A nanobody against a colicin immunity protein

The surface this nanobody covered was a patch of beta strands and neighbouring loops on a colicin immunity protein from the Rhizobium/Agrobacterium group, with charged and hydrophobic side chains lying close together. All structures and outcomes here were computed, with each verdict resting on a predicted interface rather than an experiment.

Target sequence: MSIYGHWEVHVDAEDFFRMKRISITPDAAVEVCRLATERGLLISRIEGGLGDARGFESRLDCIWDGDDPPVDCHRMHQNNFHAATYVREKAGSHNAFVILAVPFDRTG

Starting nanobody: DVQLVESGGGVVQPGGSLRLSCVASGYIFSHISFGWYRQAPGKEREKVAHIAINGSTKYADSAKGRFTISRDESKNTVYLQMNSLRPEDTAAYYCRAWPAFTFEYYWGQGTLVTVSS

Predicted starting complex, target first:
């Protein structure tokens, strides 16, 4: 069930960087986690669930909490790598993800 | 909004133990992931322990083997059991809540732990 109303499920990782709090496909979510490092962003939260044209329903069994800024570049890379791994592991049972990313080098 | 009230801090000798409590209200308790953080004077706040919604736990290296995070849904309370305390554990300890489905997190006001002879 949608708790937040209607959310479009986006297939392009670049939509994440232009828009905030959007639902994206598993492949796009993996790509966001990879691209976040070069953009100086630390993945701080992932919520996965079931999304369709009517909305996105977060699932309690697909919630990931990342590191907190500030961190150094190595830690940001490790964190974002683990985030991508988490998405891959959950992609078999979840078809949409929402990601929160924050600047790596300062308290948000 | 989630409200968090920490308690259980105090003054303890090195090698001693304390149990911190964090009572949460304002959201379904079982849908919240929690962390304990600490901040010593002049230092940045650091994560000490985390408990996910599914019950899995993670610890900072400085806490492994000495600290245990747990929760009791019947009391809407998260605990941090701290054993073998050292002077470098002296800090303000904060509970943080990350409720699912809200994309917001909340902090308590903290409880002070002082470890000294």
């Amino acid at each position: 069930m949608s708790i937040y109303g209607h959310w479009e499920v986006h297939v392009d990782a670049e939509d994440f960087f232009r828009m905030k709090r959007i639902s994206i496909t598993p492949d796009a979510a993996v790509e966001v986690c990879r691209l976040a490092t070069e953009r100086g962003l630390l993945i701080s939260r992932i919520e996965g669930g079931l999304g369709d044209a009517r909305g996105f329903e977060s699932r309690l069994d697909c919630i990931w909490d990342g590191d907190d800024p500030p961190v150094d570049c190595h830690r940001m890379h490790q964190n974002n790598f683990h985030a991508a791994t988490y998405v891959r592991e959950k992609a078999g049972s979840h078809n949409a993800f929402v990601i929160l990313a924050v600047p790596f080098d300062r308290t948000g | 909004d989630v409200q968090l009230v920490e308690s259980g801090g105090g003054v303890v000798q090195p090698g001693g133990s304390l149990r911190l409590s964090c009572v949460a209200s304002g959201y379904i308790f079982s849908h919240i992931s929690f962390g304990w953080y600490r901040q010593a004077p002049g230092k940045e706040r650091e994560k000490v322990a985390h408990i996910a919604i599914n019950g899995s736990t993670k610890y900072a290296d400085s806490a492994k083997g000495r600290f245990t995070i747990s929760r009791d849904e019947s009391k809407n309370t998260v605990y941090l059991q701290m054993n073998s305390l050292r002077p470098e554990d002296t800090a303000a300890y904060y509970c943080r809540a990350w409720p699912a489905f809200t994309f917001e997190y909340y902090w308590g006001q903290g409880t002070l732990v002082t470890v000294s002879s």

Numbering runs sequentially along each chain and follows no antibody scheme. At the start, the binder's His31 and Ile53 lay against target Leu60, its Ser33 and His50 hydrogen-bonded to target Asp65, and its Tyr37, Lys47 and Arg96 gathered around target Asp68. CDR3 also formed backbone hydrogen bonds with the target's Arg21, Arg45 and Glu47.

The first design combined R96F, F101V and E104A in CDR3. Arg96 had formed a salt bridge with target Asp68, Phe101 had met target Glu47, Ser58 and Leu60, and Glu104 had grazed target Arg21. The combination was predicted to be damaging. The binder could not be placed reliably, so no single substitution could be blamed.

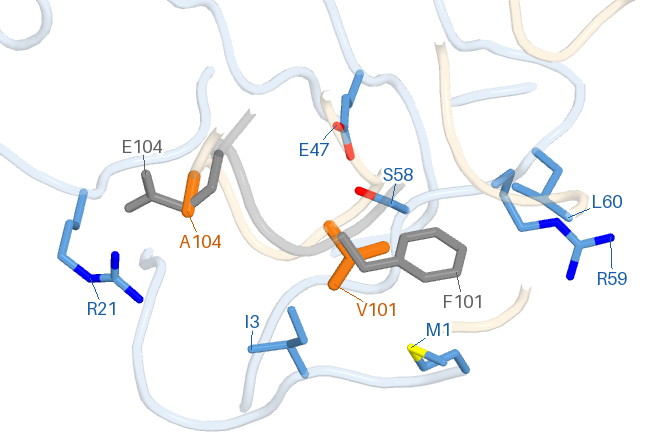
F101V and E104A near target Arg21, Glu47, Ser58 and Leu60, with old side chains gray, new ones orange and target residues blue. Each close-up shows one of several predicted models, with close polar atoms joined by dashes; some don't hold up in repeat predictions, and the text doesn't count them.

Next came P99H, T102I and F103D, also in CDR3. Pro99 had brushed target Arg45 and Glu47, Thr102 had no steady partner, and Phe103 had rested on target Arg21, Glu47 and Val98. This was predicted to be severely damaging, and no convincing complex emerged. A carboxylate near target Glu47 or the loss of the proline's stiffness may have contributed.

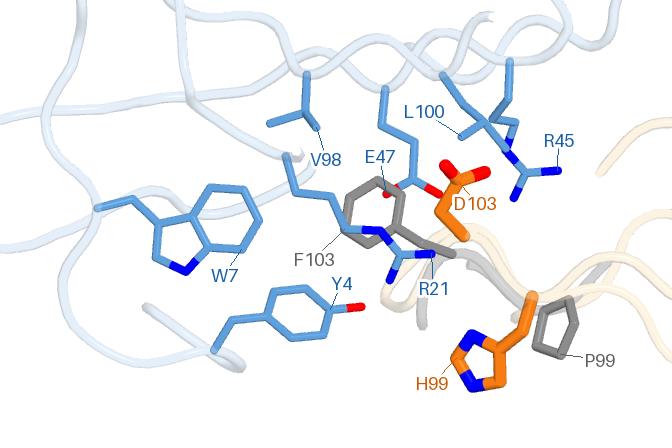
F103D and P99H laid onto the earlier design's pose, near target Arg21, Arg45, Glu47 and Val98.

I53K changed the CDR2 isoleucine that leaned on target Leu60. The prediction was that this alone would be very damaging. There was no dependable pose to inspect, but a charged, flexible lysine is probably a poor partner for that hydrophobic spot.

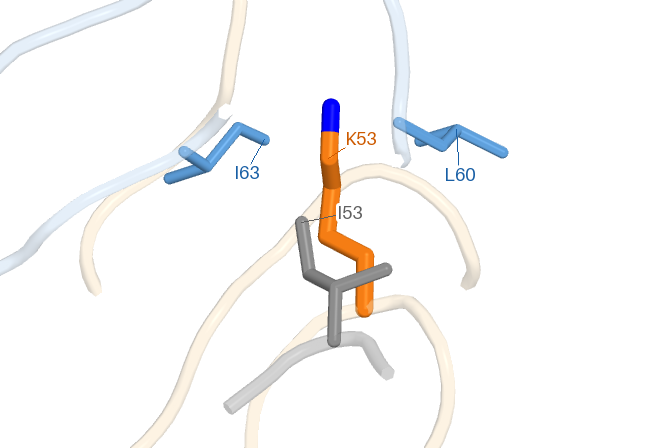
I53K beside target Leu60 and Ile63.

A52G removed the methyl group from the adjacent CDR2 residue, which had no consistent contact with the target. It was predicted to be tolerated, with no advantage, and was not kept. Gly52 made no steady contact either, and the loss of a backbone hydrogen bond between binder Trp98 and target Arg45 had no evident cost.

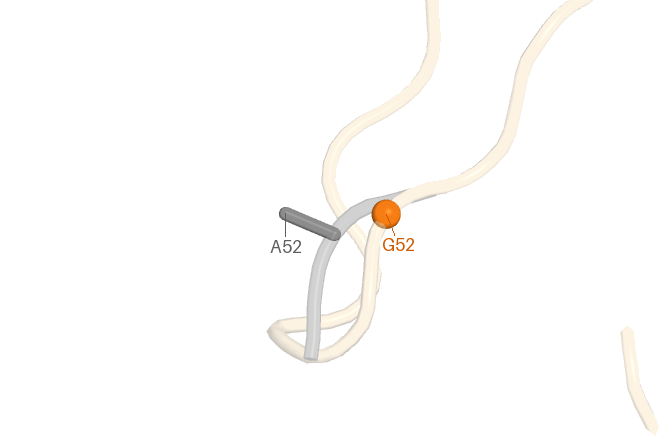
A52G, with no target residue close enough to draw.

P99R replaced the CDR3 proline that lightly touched target Arg45 and Glu47. The substitution was predicted to be highly damaging and left the binder's placement uncertain. Arginine may have been repelled by target Arg45, or the loop may have needed proline's restricted backbone to hold its shape.

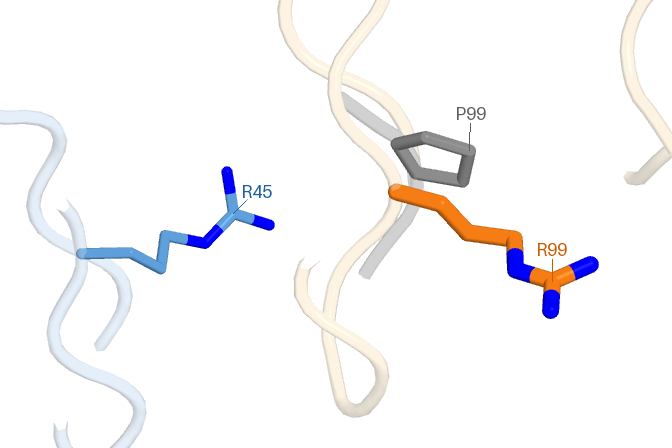
P99R laid onto the earlier design's pose, beside target Arg45.

In CDR1, S33Y exchanged the serine that hydrogen-bonded to target Asp65. A strongly damaging effect was predicted, with no trustworthy pose. Tyrosine also carries a hydroxyl, but at the far end of a ring that probably could not fit where serine had sat.

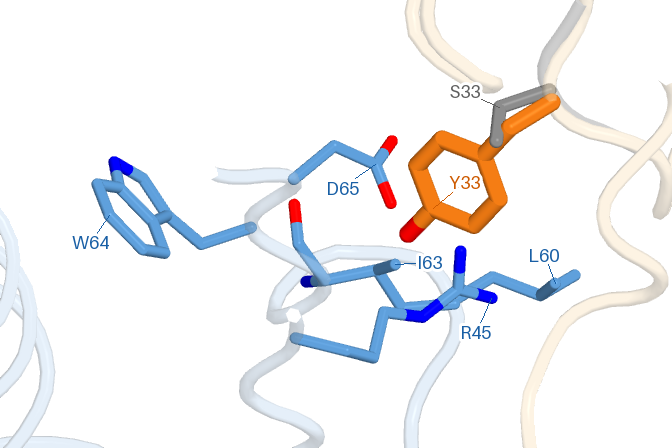
S33Y laid onto the earlier design's pose, among target Arg45, Leu60, Ile63, Trp64 and Asp65.

F101V was then made alone. Phe101 had covered target Ser58 and Leu60 and made a backbone hydrogen bond to target Glu47. Valine was predicted to be tolerated, leaving the starting nanobody as the best design so far. It preserved the backbone bond and settled against target Tyr4, suggesting that this position could accommodate hydrophobic side chains of different sizes.

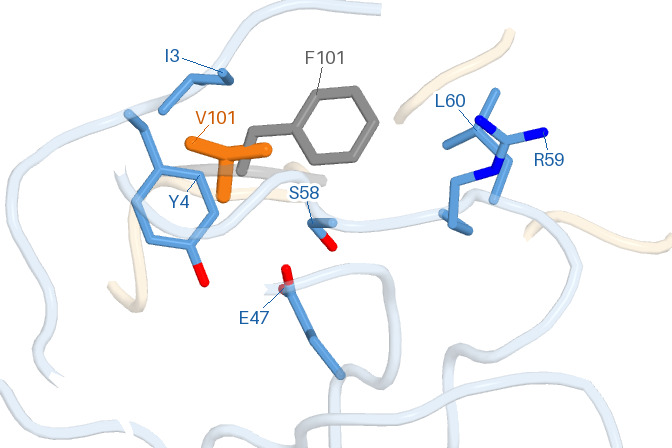
F101V near target Tyr4, Glu47, Ser58 and Leu60.

Another design paired H50K in CDR2 with R96H in CDR3. His50 had lain against target Asp65 and hydrogen-bonded to it, while Arg96 had paired with target Asp68. Together they were predicted to be damaging, and the complex was poorly defined. The partners of both aspartates had changed at once, so the effects could not be separated.

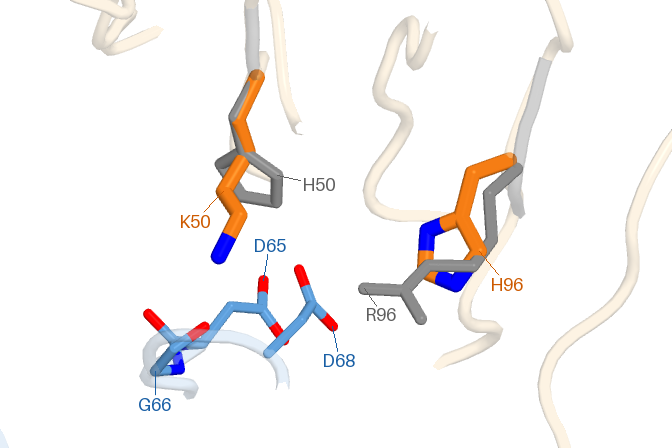
H50K and R96H laid onto the earlier design's pose, near target Asp65, Gly66 and Asp68.

F103P altered the CDR3 residue that sat on target Arg21, Glu47 and Val98, with a backbone hydrogen bond to that arginine. The change was predicted to be neutral and was not carried forward. Pro103 touched target Tyr4 instead, and binder Phe101 gained a contact with target Ile63, which may have offset what was lost.

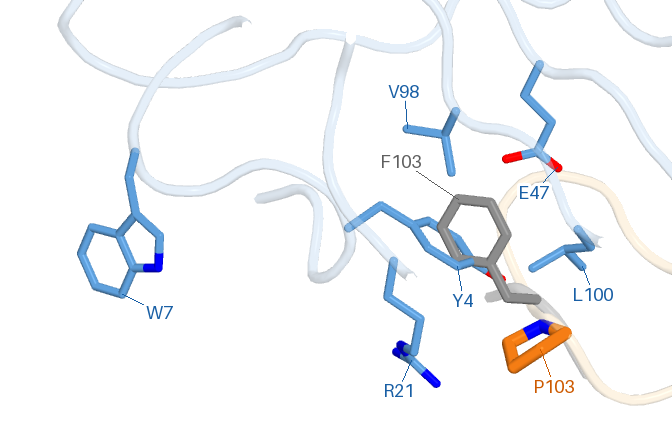
F103P near target Tyr4, Arg21, Glu47 and Val98.

R96L put leucine in place of the arginine that formed a salt bridge with target Asp68. This was predicted to be tolerated, although Arg96 stayed in the best design so far. Leu96 found no steady partner, and binder Lys47 lost its hydrogen bond to the backbone of target Gly66. The salt bridge thus seemed dispensable, perhaps because binder Tyr37 and Lys47 still engaged the aspartate.

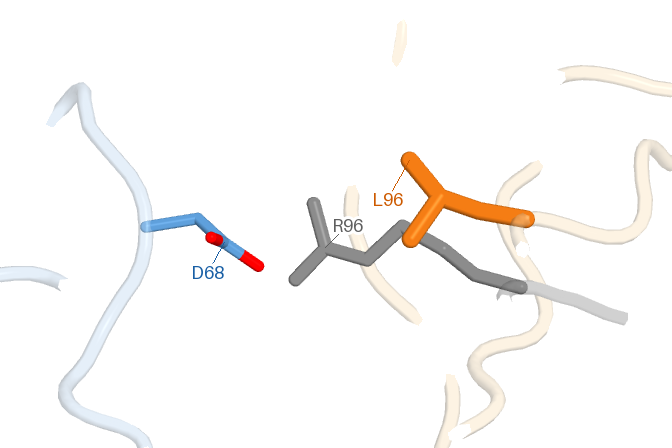
R96L beside target Asp68.

I28T changed a CDR1 residue that made no lasting contact with the target. It was predicted to be advantageous and gave a new best design so far. Thr28 had no steady contact either, so the interface did not explain the gain.

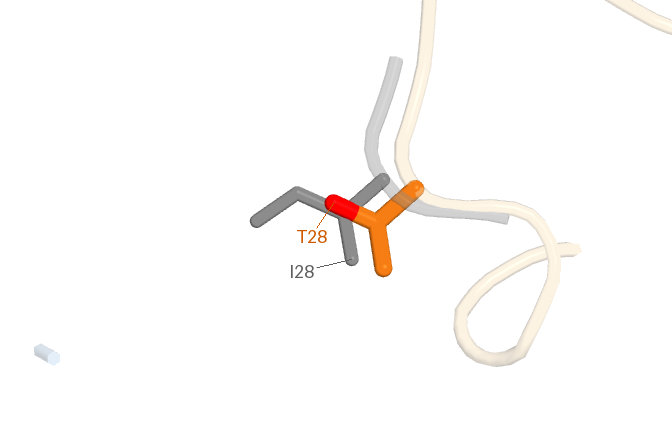
I28T, with no target residue close enough to draw.

With Thr28 in place, W98R and F101W were introduced in CDR3. Trp98 had lain across target Ser44, Arg45 and Leu100, and Phe101 across target Ser58, Arg59 and Leu60, with backbone hydrogen bonds to target Arg45 and Glu47 respectively. The pair was predicted to be advantageous, and both were carried forward.

Both backbone bonds survived. Arg98 formed a salt bridge with target Asp65 and hydrogen-bonded to the side chain and backbone of target Ser44, while lying against target Arg45 despite their like charges. Trp101 touched target Met1, Ser2, Ser58 and Leu60 and hydrogen-bonded to Ser58, and binder Pro99 gained a backbone hydrogen bond to target Arg45. The arginine's polar network was a plausible source of the gain, though this design alone could not apportion credit.

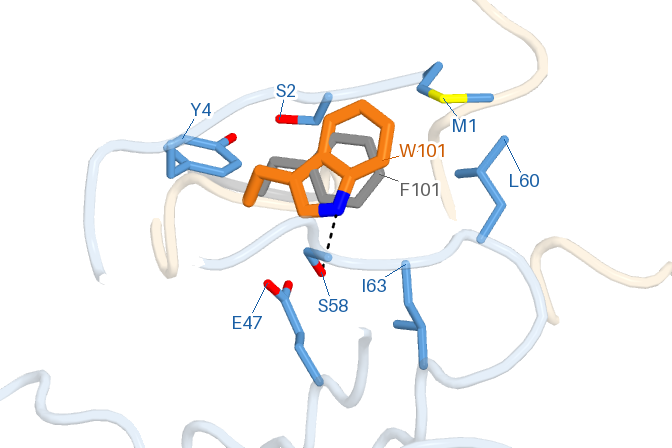
F101W near target Met1, Ser2, Glu47, Ser58 and Leu60.

R98I followed, replacing the arginine that engaged target Ser44, Arg45 and Asp65. It was predicted to be severely damaging. Ile98 merely rested against target Arg45: the hydrogen bonds and salt bridge were gone, as was binder Pro99's backbone bond. As a lone substitution, it argued that hydrophobic contact could not stand in for the guanidinium group's polar interactions.

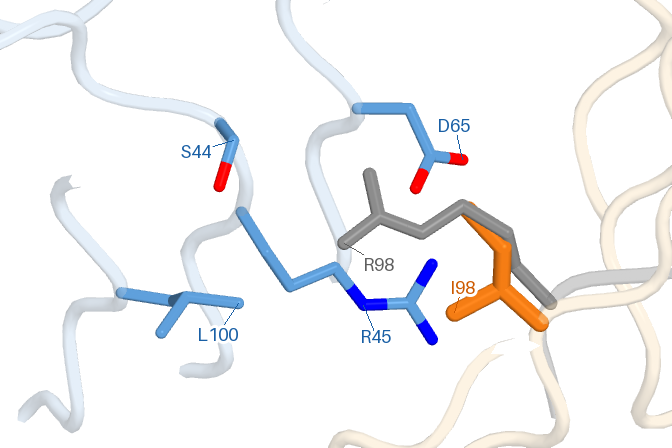
R98I among target Ser44, Arg45, Asp65 and Leu100.

I53L, R98W and W101N were made together. Ile53 had contacted target Leu60 and Ile63, Arg98 had linked target Ser44 and Asp65, and Trp101 had stretched from the target's N terminus to its Leu60. The result was predicted to be very damaging, with no reliable binding geometry. Losing the arginine probably mattered, but the altered branching at 53 and the small polar residue at 101 could also have played a part.

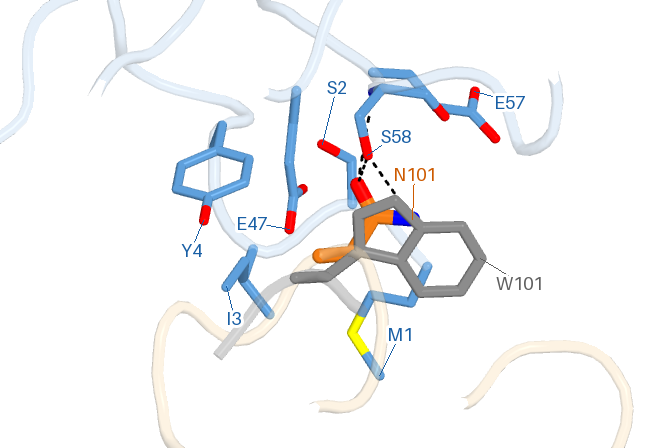
W101N near target Met1, Ser2, Tyr4, Glu47 and Ser58.

The next design carried K58R in CDR2 with W101F and E104D in CDR3. Binder Lys58 and Glu104 had no steady partners, whereas Trp101 had touched target Met1, Ser2 and Leu60 and hydrogen-bonded to target Ser58. These substitutions were predicted to be advantageous, and all were kept.

Arg58 just reached target Asp65 and Asp67, and Asp104 made no steady contact. Phe101 covered target Met1, Ser58, Arg59 and Leu60 and retained the backbone bond to target Glu47. Elsewhere, binder Lys47 gained a hydrogen bond to the backbone of target Gly66, and binder Phe103 left target Arg21. Arginine may have suited the acidic stretch, but no substitution was isolated. The tryptophan's side-chain hydrogen bond, at least, appeared unnecessary.

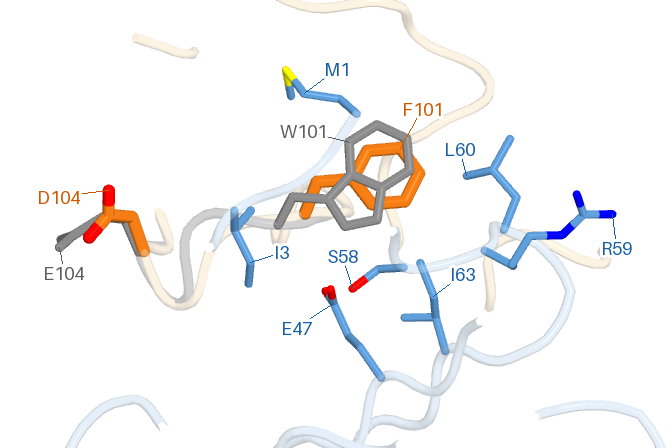
W101F and E104D, with target Met1, Glu47, Ser58, Arg59 and Leu60.

A52G and R98W were then applied to that design. Ala52 had no regular target contact, while Arg98 had held target Ser44, Arg45 and Asp65. A heavily damaging outcome was predicted. Gly52 still had no partner, and Trp98 only skimmed target Arg45, Asp65 and Asp68. Binder Pro99 lost its backbone bond to target Arg45, and binder Phe103 came away from target Ile99. Since A52G had been tolerated in the starting nanobody, removal of the arginine was the likelier cause.

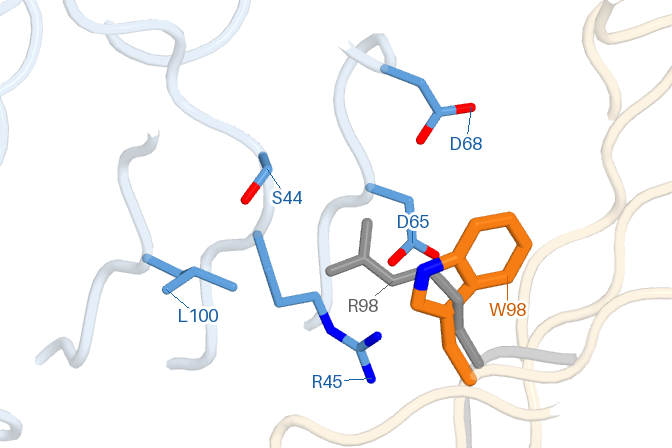
R98W among target Ser44, Arg45, Asp65, Asp68 and Leu100.

The best design overall carried I28T, K58R, W98R and E104D, with position 101 back at phenylalanine. Its interface was modelled with confidence and predicted to be far better than the starting one.

Final nanobody: DVQLVESGGGVVQPGGSLRLSCVASGYTFSHISFGWYRQAPGKEREKVAHIAINGSTRYADSAKGRFTISRDESKNTVYLQMNSLRPEDTAAYYCRARPAFTFDYYWGQGTLVTVSS

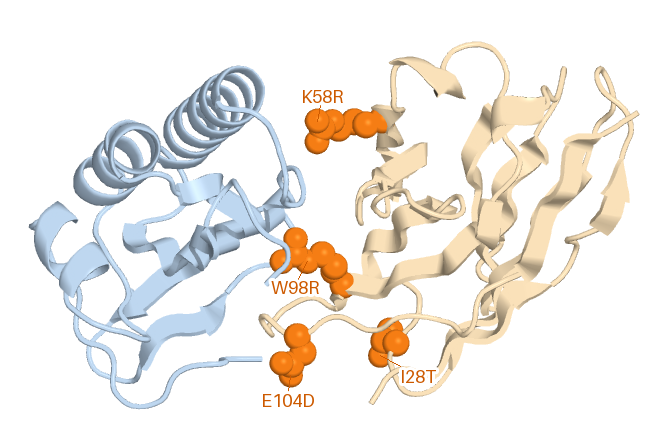
The whole final complex, with the target pale blue, the binder pale orange and side chains that differ from the start as orange spheres.

Against this target, the predictions most clearly favored arginine at binder position 98, reaching target Ser44 and Asp65, over isoleucine or tryptophan. They favored a CDR3 with backbone bonds to target Arg45 and Glu47, proline at 99 and a hydrophobic residue at 101, where phenylalanine sufficed. The best design also kept isoleucine at 53 against target Leu60 and Ile63, Ser33 and His50 as hydrogen-bond partners for target Asp65, and framework Tyr37 and Lys47, never varied, at target Asp68. Threonine was preferred to isoleucine at binder position 28 for no visible reason, while positions 96 and 103 accepted leucine and proline respectively. The changes to avoid in the binder, by these predictions, were a bulky ring at 33, a positive charge at 53 or 99, and a hydrophobic replacement for Arg98.